# A nanobody against a Hymenobacter DUF4259 domain-containing protein

Target sequence: MAAWGPYNFDNDDATNFAGDFMNTGSEVMLLEALVAAAEEEAHVEAETALPALAAAEIVAAWRGHPGTDFLPGLLPMVQRLDISDDEELVELAQQAVEAILKDSEPRDMWTENKQLDTWEAAQKDLLARLDAEPNP

Starting nanobody sequence: EVQLVESGGGLVQAGGSLRLSCAASGFTFDNRNFTWYRQAPGKEREWVAAIDSEGFTAYADSVKGRFTISRDNSKNTVYLQMNSLKPEDTAVYYCNVLIVGPSGPVVEYWGQGTQVTVSS

Modelled complex:
């Protein structure tokens, strides 16, 4: 896992996901990443968790609540996403983030690096932004 | 070499207007996404306006209706038209581009900034 900080775009997996999203971004791409994390039974590996957190940040941004570390150059594209079921997408993102918060390789790594508090705060902020009222 | 060079900053009275330019070189301009950011003394850097390769835009709430981002692909230049300027718009303004490499990651590139000072 190549990461330079605990925020959700501070790693290679997230920036690869963002790059792929810029080229071919769709609801399906978001759903696939989120489902992979949300449906893990116990421990979520980094290669599943990190793209899912990037996807969840995109969902939050789509609802009008981008994080402070979001890539604003994505926003015109994100605002035009064709989403078939708003509540289903948000619920899936919440499930993915909650699974990653509970038991994941990123959680273990930031625990070992003495930055668990910062990492957890970032994910709880993301959950709060996912739960907030849409701001078109 | 990727280069972004901002210009057009200066001193202006409140209520006035300025037009910033970001001249880009060293990469294919037409298919890239650009963002203007600003950083006031003692504050975190914040995004202001974004424009994608198709010309669609997004604005921060604090500038919506007053600022307009645009691009001229024939001149490899991005603009920020700032109207109805307020003292709180005083900041260094930076141009940012997102470039996607052939093997994956998005990479950000930054200009060196141009100072905008709005006096009351």
């Amino acid at each position: 896992m190549a990461a330079w900080g605990p925020y959700n775009f501070d790693n290679d997996d997230a920036t690869n996901f963002a790059g792929d999203f810029m080229n071919t971004g769709s609801e399906v791409m978001l759903l696939e990443a989120l489902v992979a994390a949300a449906e893990e039974e116990a421990h979520v590996e980094a290669e599943t968790a990190l793209p899912a957190l990037a996807a969840a940040e995109i969902v939050a941004a789509w609802r009008g609540h981008p994080g402070t570390d979001f890539l604003p150059g994505l926003l015109p594209m994100v605002q035009r996403l064709d989403i078939s079921d708003d509540e289903e997408l948000v619920e899936l993102a919440q499930q993915a983030v909650e699974a990653i918060l509970k038991d994941s390789e990123p959680r273990d790594m930031w625990t070992e690096n003495k930055q668990l508090d910062t990492w957890e705060a970032a994910q709880k902020d993301l959950l709060a932004r996912l739960d907030a009222e849409p701001n078109p | 070499e990727v280069q972004l060079v901002e210009s057009g900053g200066g001193l202006v009275q409140a209520g006035g207007s300025l037009r910033l330019s970001c001249a880009a070189s060293g990469f294919t301009f037409d298919n890239r996404n650009f963002t203007w950011y600003r950083q006031a003394p003692g504050k975190e850097r914040e995004w202001v306006a974004a424009i994608d390769s198709e010309g669609f835009t997004a604005y921060a709430d604090s500038v919506k209706g007053r600022f307009t981002i645009s691009r001229d692909n024939s001149k490899n230049t991005v603009y920020l038209q700032m109207n109805s300027l307020k003292p709180e718009d005083t900041a260094v303004y930076y141009c940012n581009v997102l470039i996607v490499g052939p093997s994956g990651p998005v990479v950000e590139y930054w200009g060196q900034g141009t100072q905008v000072t709005v006096s009351s």

Each chain is numbered sequentially, without an antibody scheme. Residues belong to the binder unless marked as the target's.

The site spans two helical stretches and an adjoining loop. CDR3 lies along the helix bearing target T15, N16, G19 and M22. CDR1 hydrogen-bonds to the backbone of target G73, while framework residues Y37 and W47 cover target P72. CDR2 rests on target L75 and P76 and forms salt bridges with target R80.

All structures and binding effects here come from computation, not experiment. The starting nanobody is the first working design.

## CDR3 and the CDR2 salt bridges

Trial 1. If the binder carries I to T at position 99 and P to G at position 105, does binding get stronger?

Result: No, predicted binding stays about the same, and neither edit is kept. Position 99 has no stable contact either way. Glycine trades proline's packing against target T15 and N16 for a backbone hydrogen bond to the latter. Nearby gains and losses in packing may cancel out.

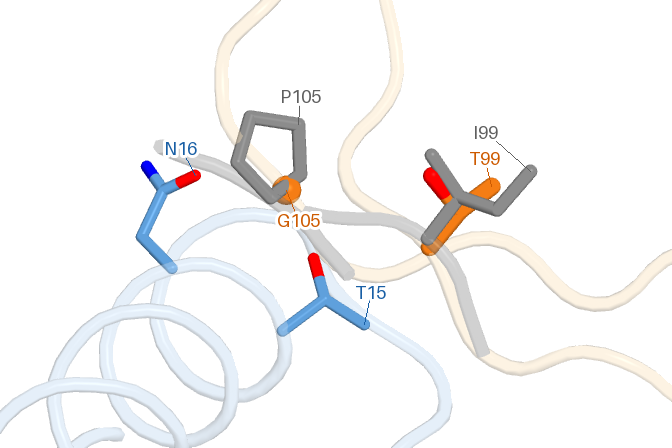
P to G at position 105 and I to T at position 99, with old side chains gray, new ones orange, and target T15 and N16 blue. In every panel, a dashed line is a polar contact in that particular model; the text follows the consensus of the predictions, so the two can differ.

Trial 2. Would you expect D to F at position 52 to destabilise the complex?

Result: Yes, the predicted loss is large. D52 touches target P76 and pairs with target R80, whereas the variant cannot be placed reliably. Losing the negative charge, adding a bulky ring, or both could be responsible. D52 stays.

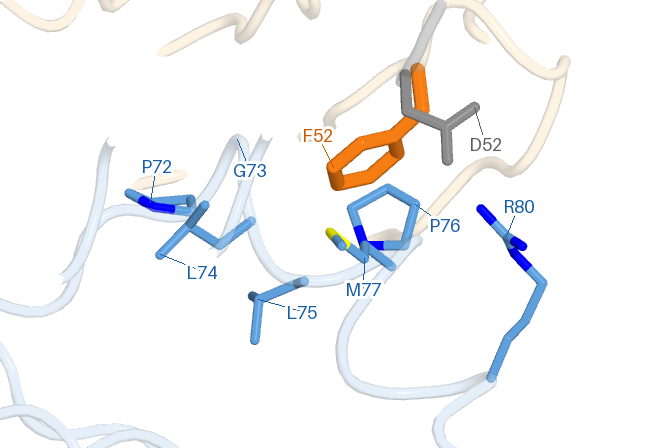
D to F at position 52, overlaid on the earlier pose near target P76 and R80.

Trial 3. Is I to T at position 99, alone, neutral for binding?

Result: Yes, it is computed to be neutral and is set aside. Neither side chain engages the target steadily. L98 gains target L74 while V106 loses target M22, perhaps an even trade.

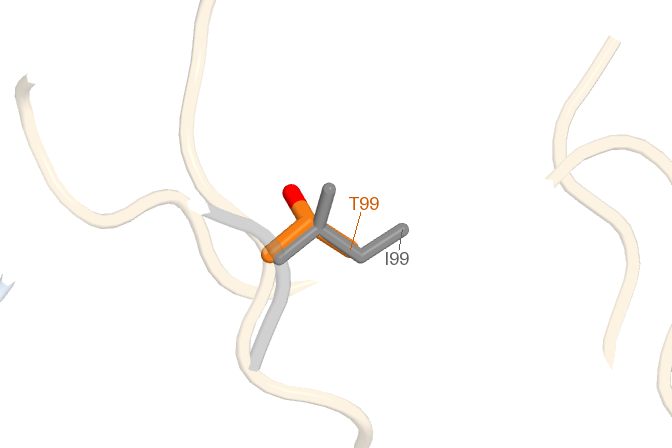
I to T at position 99, with no target residue near enough to draw.

Trial 4. Is binding preserved, improved or reduced after S to T at position 103 and V to T at position 106?

Result: Greatly reduced, by prediction, so both are dropped. Position 103 remains without a firm contact. T106 hydrogen-bonds to target N16 but lacks valine's backbone bond to target T15 and its contact with target M22. L98, V100 and P105 also lose packing, suggesting that the new hydroxyl favors a poorer loop arrangement.

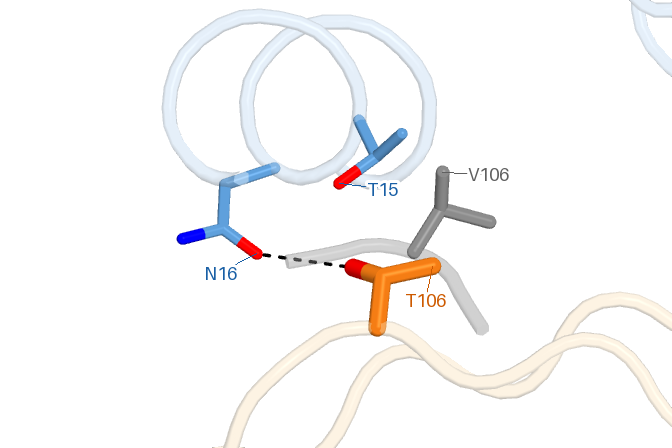
V to T at position 106 near target T15 and N16, with the old binder overlaid on the new pose.

Trial 5. Does S to G at position 103 rate as positive, negative or null for affinity?

Result: Null is the prediction, and serine stays. It has no lasting contact to lose, and glycine only grazes target N16.

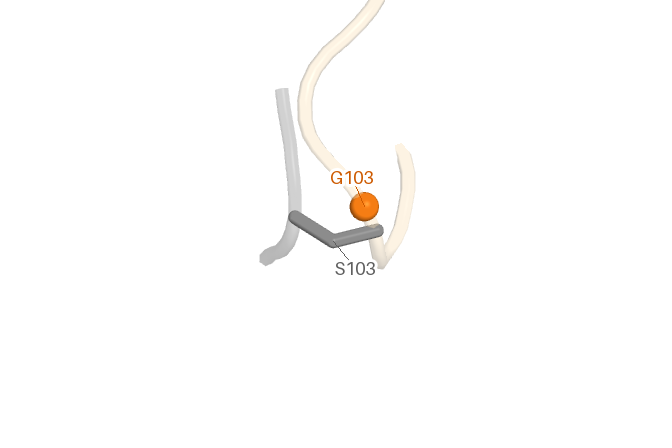
S to G at position 103, with no target residue in drawing range.

## Around the target's G73 and P76

Trial 6. With L to I at position 98 and G to E at position 104, would binding strengthen?

Result: No, it is predicted to weaken sharply, and the pair is discarded. Leucine lies against target M22 and G73, but isoleucine only brushes the methionine. T35 also loses its bond to target G73, although V106 gains contact with target N16. Position 104 stays marginal. Isoleucine's branching near the backbone may fit poorly, or the loop may need glycine's flexibility.

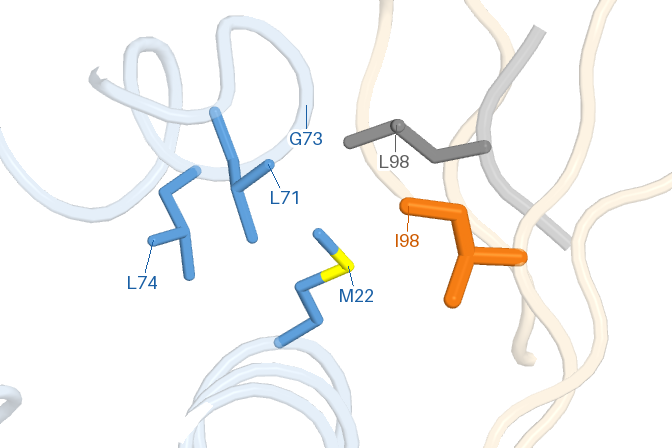
L to I at position 98 beside target M22, L71, G73 and L74.

Trial 7. Should F to L at position 56 make the complex less stable?

Result: Yes, the modelled complex is much less stable, so F56 remains. Phenylalanine rests against target R80, and leucine reaches both that residue and target P76. The contacts alone do not explain the loss, but an aromatic face may offer arginine a cation–π interaction that leucine cannot.

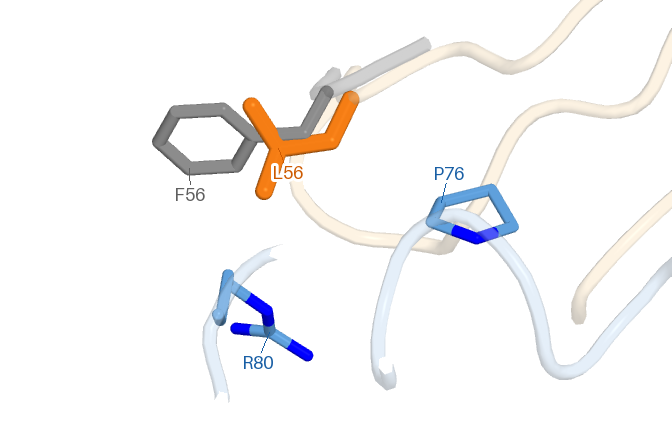
F to L at position 56 beside target P76 and R80.

Trial 8. Is N to S at position 33 a neutral edit?

Result: Yes, it is predicted to be neutral and is not adopted. Serine gives up target M22 but retains the packing and hydrogen bond at target G73, which seem to matter more.

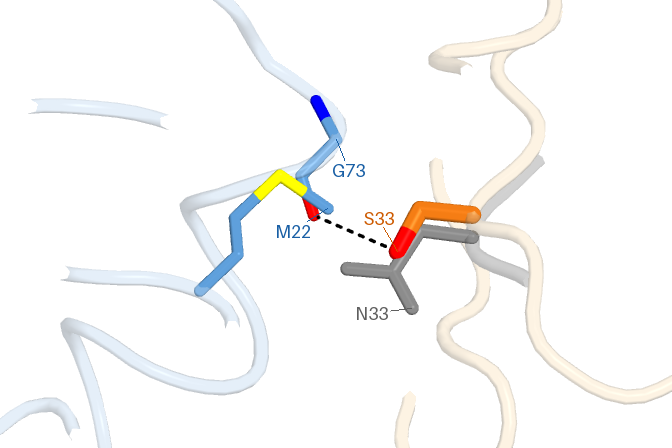
N to S at position 33 beside target M22 and G73.

Trial 9. Do A to Y at position 50 and P to T at position 105 preserve, improve or reduce binding?

Result: They reduce predicted binding severely and are dropped. Alanine sits against target P76, while tyrosine also spreads over target P72 and G73. T105 keeps only a faint touch on target N16. The binder shifts, gaining framework contacts but losing N33's hold on target M22 and G73. The large ring plausibly pushes it out of place.

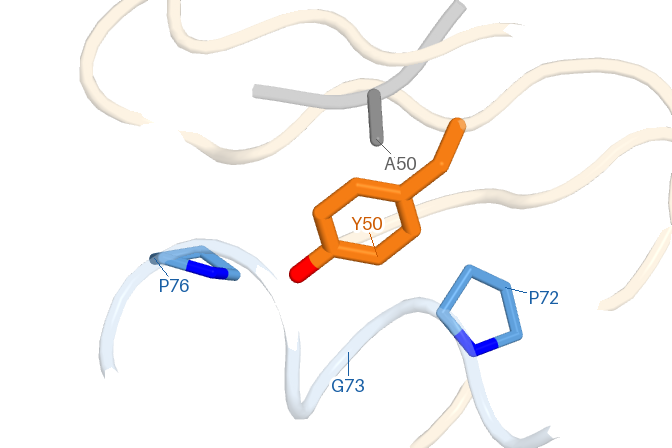
A to Y at position 50 beside target P72, G73 and P76.

Trial 10. Are L to N at position 98 and V to H at position 106 together positive, negative or null for affinity?

Result: Strongly negative, as computed, and neither is kept. Both original side chains meet target M22, and the variant has no dependable pose. More polar replacements probably suit this hydrophobic patch poorly.

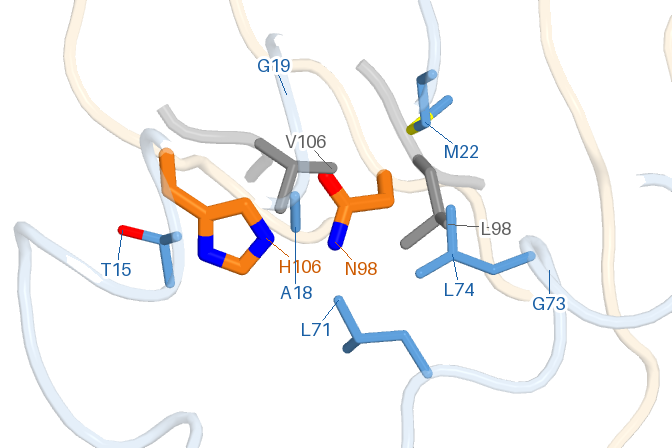
L to N at position 98 and V to H at position 106, overlaid on the earlier pose near target T15, M22 and G73.

Trial 11. Would T to L at position 35 with T to S at position 57 strengthen binding?

Result: No, expected binding is far weaker, and both threonines stay. The variant's placement is uncertain. T35 touches target P72 and bonds to the backbone of target G73, while T57 only skims the surface. Leucine's extra bulk and missing hydroxyl are therefore the likelier cause.

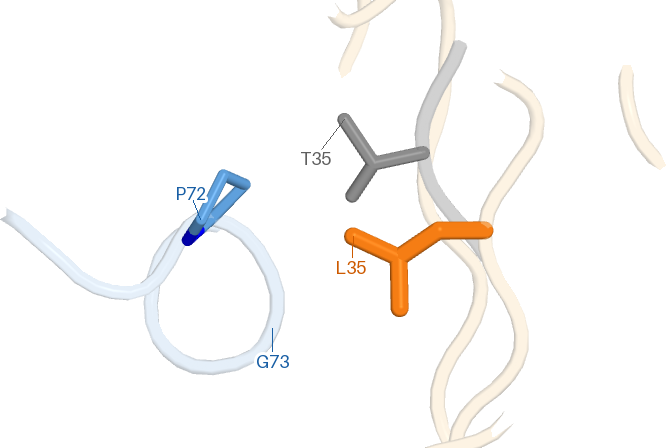
T to L at position 35 beside target P72 and G73.

Trial 12. Would you expect A to N at position 50 and S to F at position 103 to destabilise the complex?

Result: Yes, heavily, according to the prediction, so the working design stands. No trustworthy pose emerges. S103 has no steady partner, whereas A50 meets target P76, so crowding at position 50 is a reasonable guess, as with tyrosine.

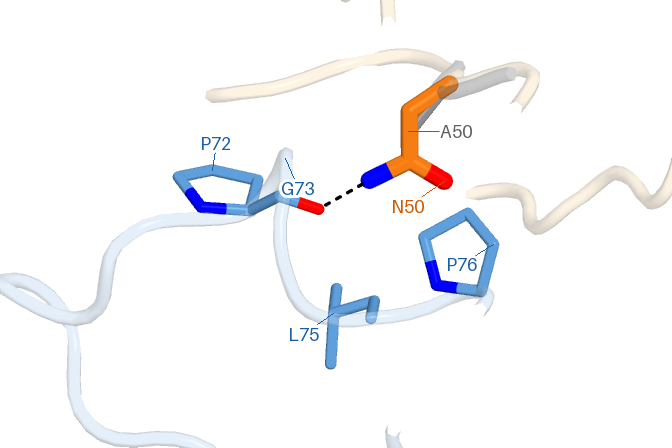
A to N at position 50 beside target P72, G73, L75 and P76.

## The loops around the target's M22 and G73

Trial 13. Is R to I at position 32 with V to A at position 106 neutral for binding?

Result: No, it is predicted to be beneficial, and this becomes the working design. Position 32 holds no steady contact before or after. A106 retains the backbone bond to target T15 and packs against target A18 instead of target T15 and M22. N31 gains hydrogen bonds to target N23 and the backbone of target M22, and L98 reaches target L71. Alanine may let CDR3 settle closer, or isoleucine may reposition CDR1; the trial cannot separate them.

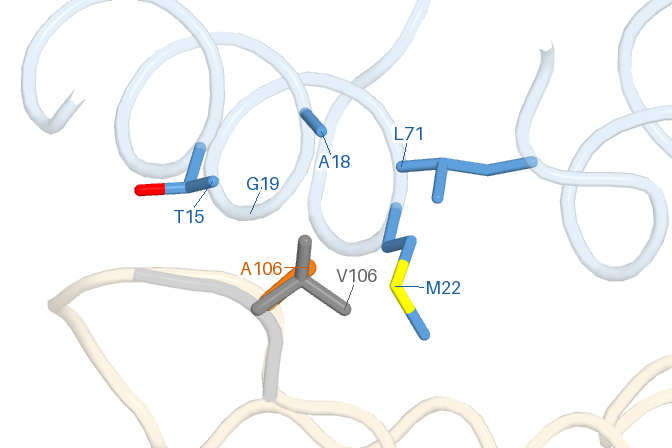
V to A at position 106 among target T15, A18, G19, M22 and L71.

Trial 14. How do T to D at position 35 and P to S at position 102 rate for affinity: positive, negative or null?

Result: Negative, by a wide predicted margin, and both are discarded. D35 keeps threonine's contacts with target P72 and G73, and S102 turns a light touch on target N23 into a backbone hydrogen bond. These contacts leave the loss unexplained, though burying a charge at position 35 could be costly.

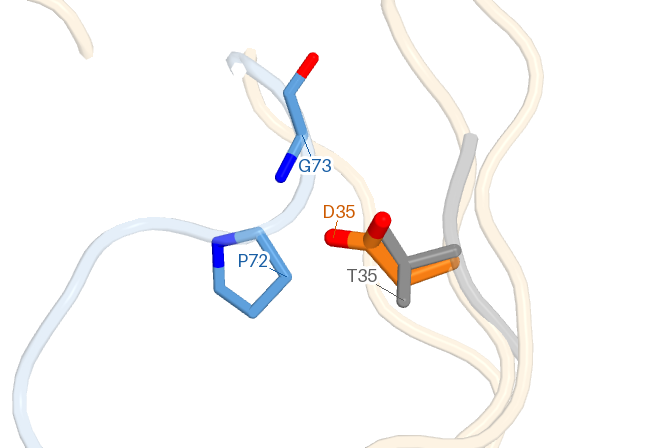
T to D at position 35 beside target P72 and G73.

Trial 15. If the current working design carries I to T at position 99, does binding get stronger?

Result: Yes, predicted binding strengthens, and T99 joins I32 and A106 in the working design. Threonine just brushes target M22, where isoleucine has no stable contact, and N33 loses its packing on that residue. This hardly explains the gain. The same edit is neutral in trial 3, so its value appears to depend on the edits already present.

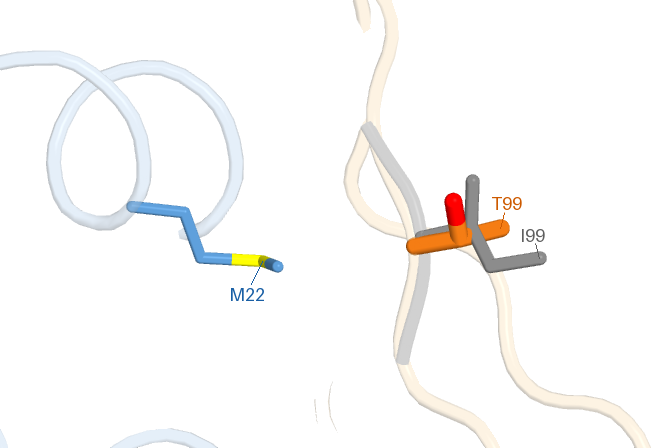
I to T at position 99 near target M22.

Trial 16. Is P to G at position 105 likely to destabilise the complex?

Result: No, computed stability is about the same, and proline stays. Its packing against target T15 and N16 fades to glancing contact, and G101 and P102 lose the backbone bonds they now make to target N23. The contacts do not show why this costs so little.

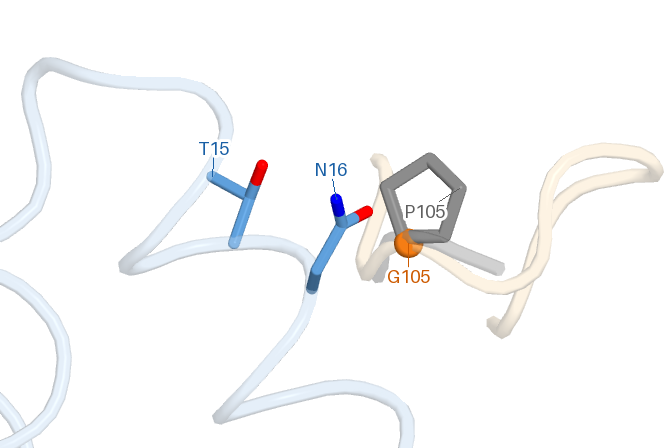
P to G at position 105 beside target T15 and N16.

Trial 17. Is binding preserved, improved or reduced following T to F at position 57 and L to M at position 98?

Result: Reduced, in the prediction, so neither is kept. Position 57 still only skims target P76 and Q79, and methionine meets the same target residues as leucine: M22, L71, G73 and L74. Unchanged partners offer no explanation, although ordering a more flexible side chain may carry a cost.

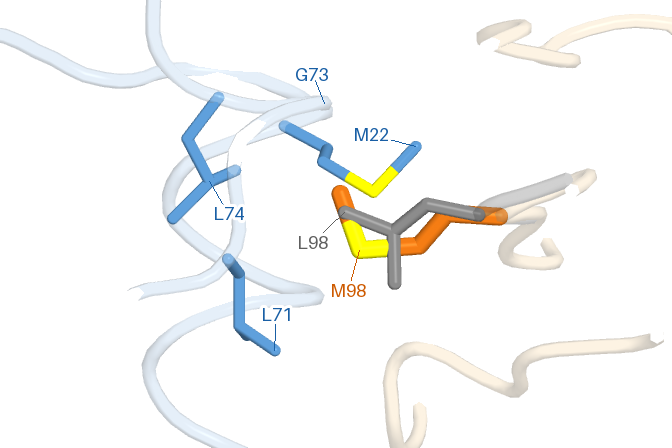
L to M at position 98 beside target M22, L71, G73 and L74.

## The whole interface

The best design comes from trial 15 and carries R to I at position 32, I to T at position 99 and V to A at position 106. It is predicted to bind far better than the start, with a confidently modelled interface.

Final sequence: EVQLVESGGGLVQAGGSLRLSCAASGFTFDNINFTWYRQAPGKEREWVAAIDSEGFTAYADSVKGRFTISRDNSKNTVYLQMNSLKPEDTAVYYCNVLTVGPSGPAVEYWGQGTQVTVSS

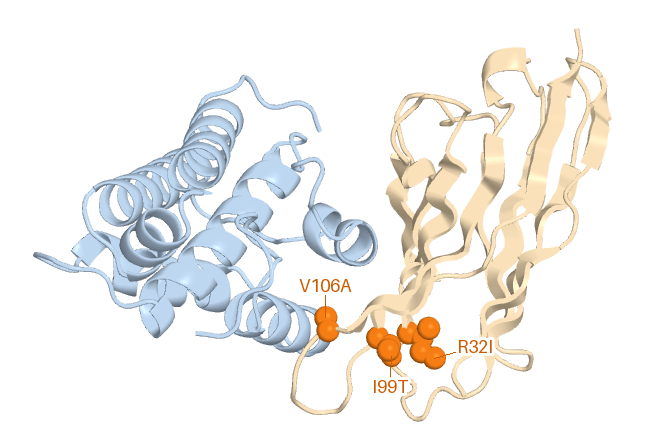
The final complex, with the target pale blue, the binder pale orange and side chains that differ from the start as orange spheres.

Around target R80, the predictions favor an acidic D52 and an aromatic F56, each supported by a single-edit trial. E54 adds a salt bridge but is untested.

Across target P72, G73 and P76, they favor a compact, uncharged hydrogen-bond donor at position 35 and a small residue at 50, alongside the framework rings of Y37 and W47. Leucine is preferred at 98, where it spans target M22 and L74. The evidence for positions 35, 50 and 98 comes from paired edits and is less certain. Position 33 accepts asparagine or serine, both of which bond to target G73.

Along the target helix from T15 to N23, they favor A106 together with I32, then T99 in that setting, an arrangement with the backbone bond to target T15 intact and N31 hydrogen-bonded. Positions 103 and 105 tolerate glycine.

The predictions argue against removing the acid at 52 or the ring at 56 and, more tentatively, against bulk at 50, bulk or charge at 35, replacing leucine at 98, and polar side chains at 106.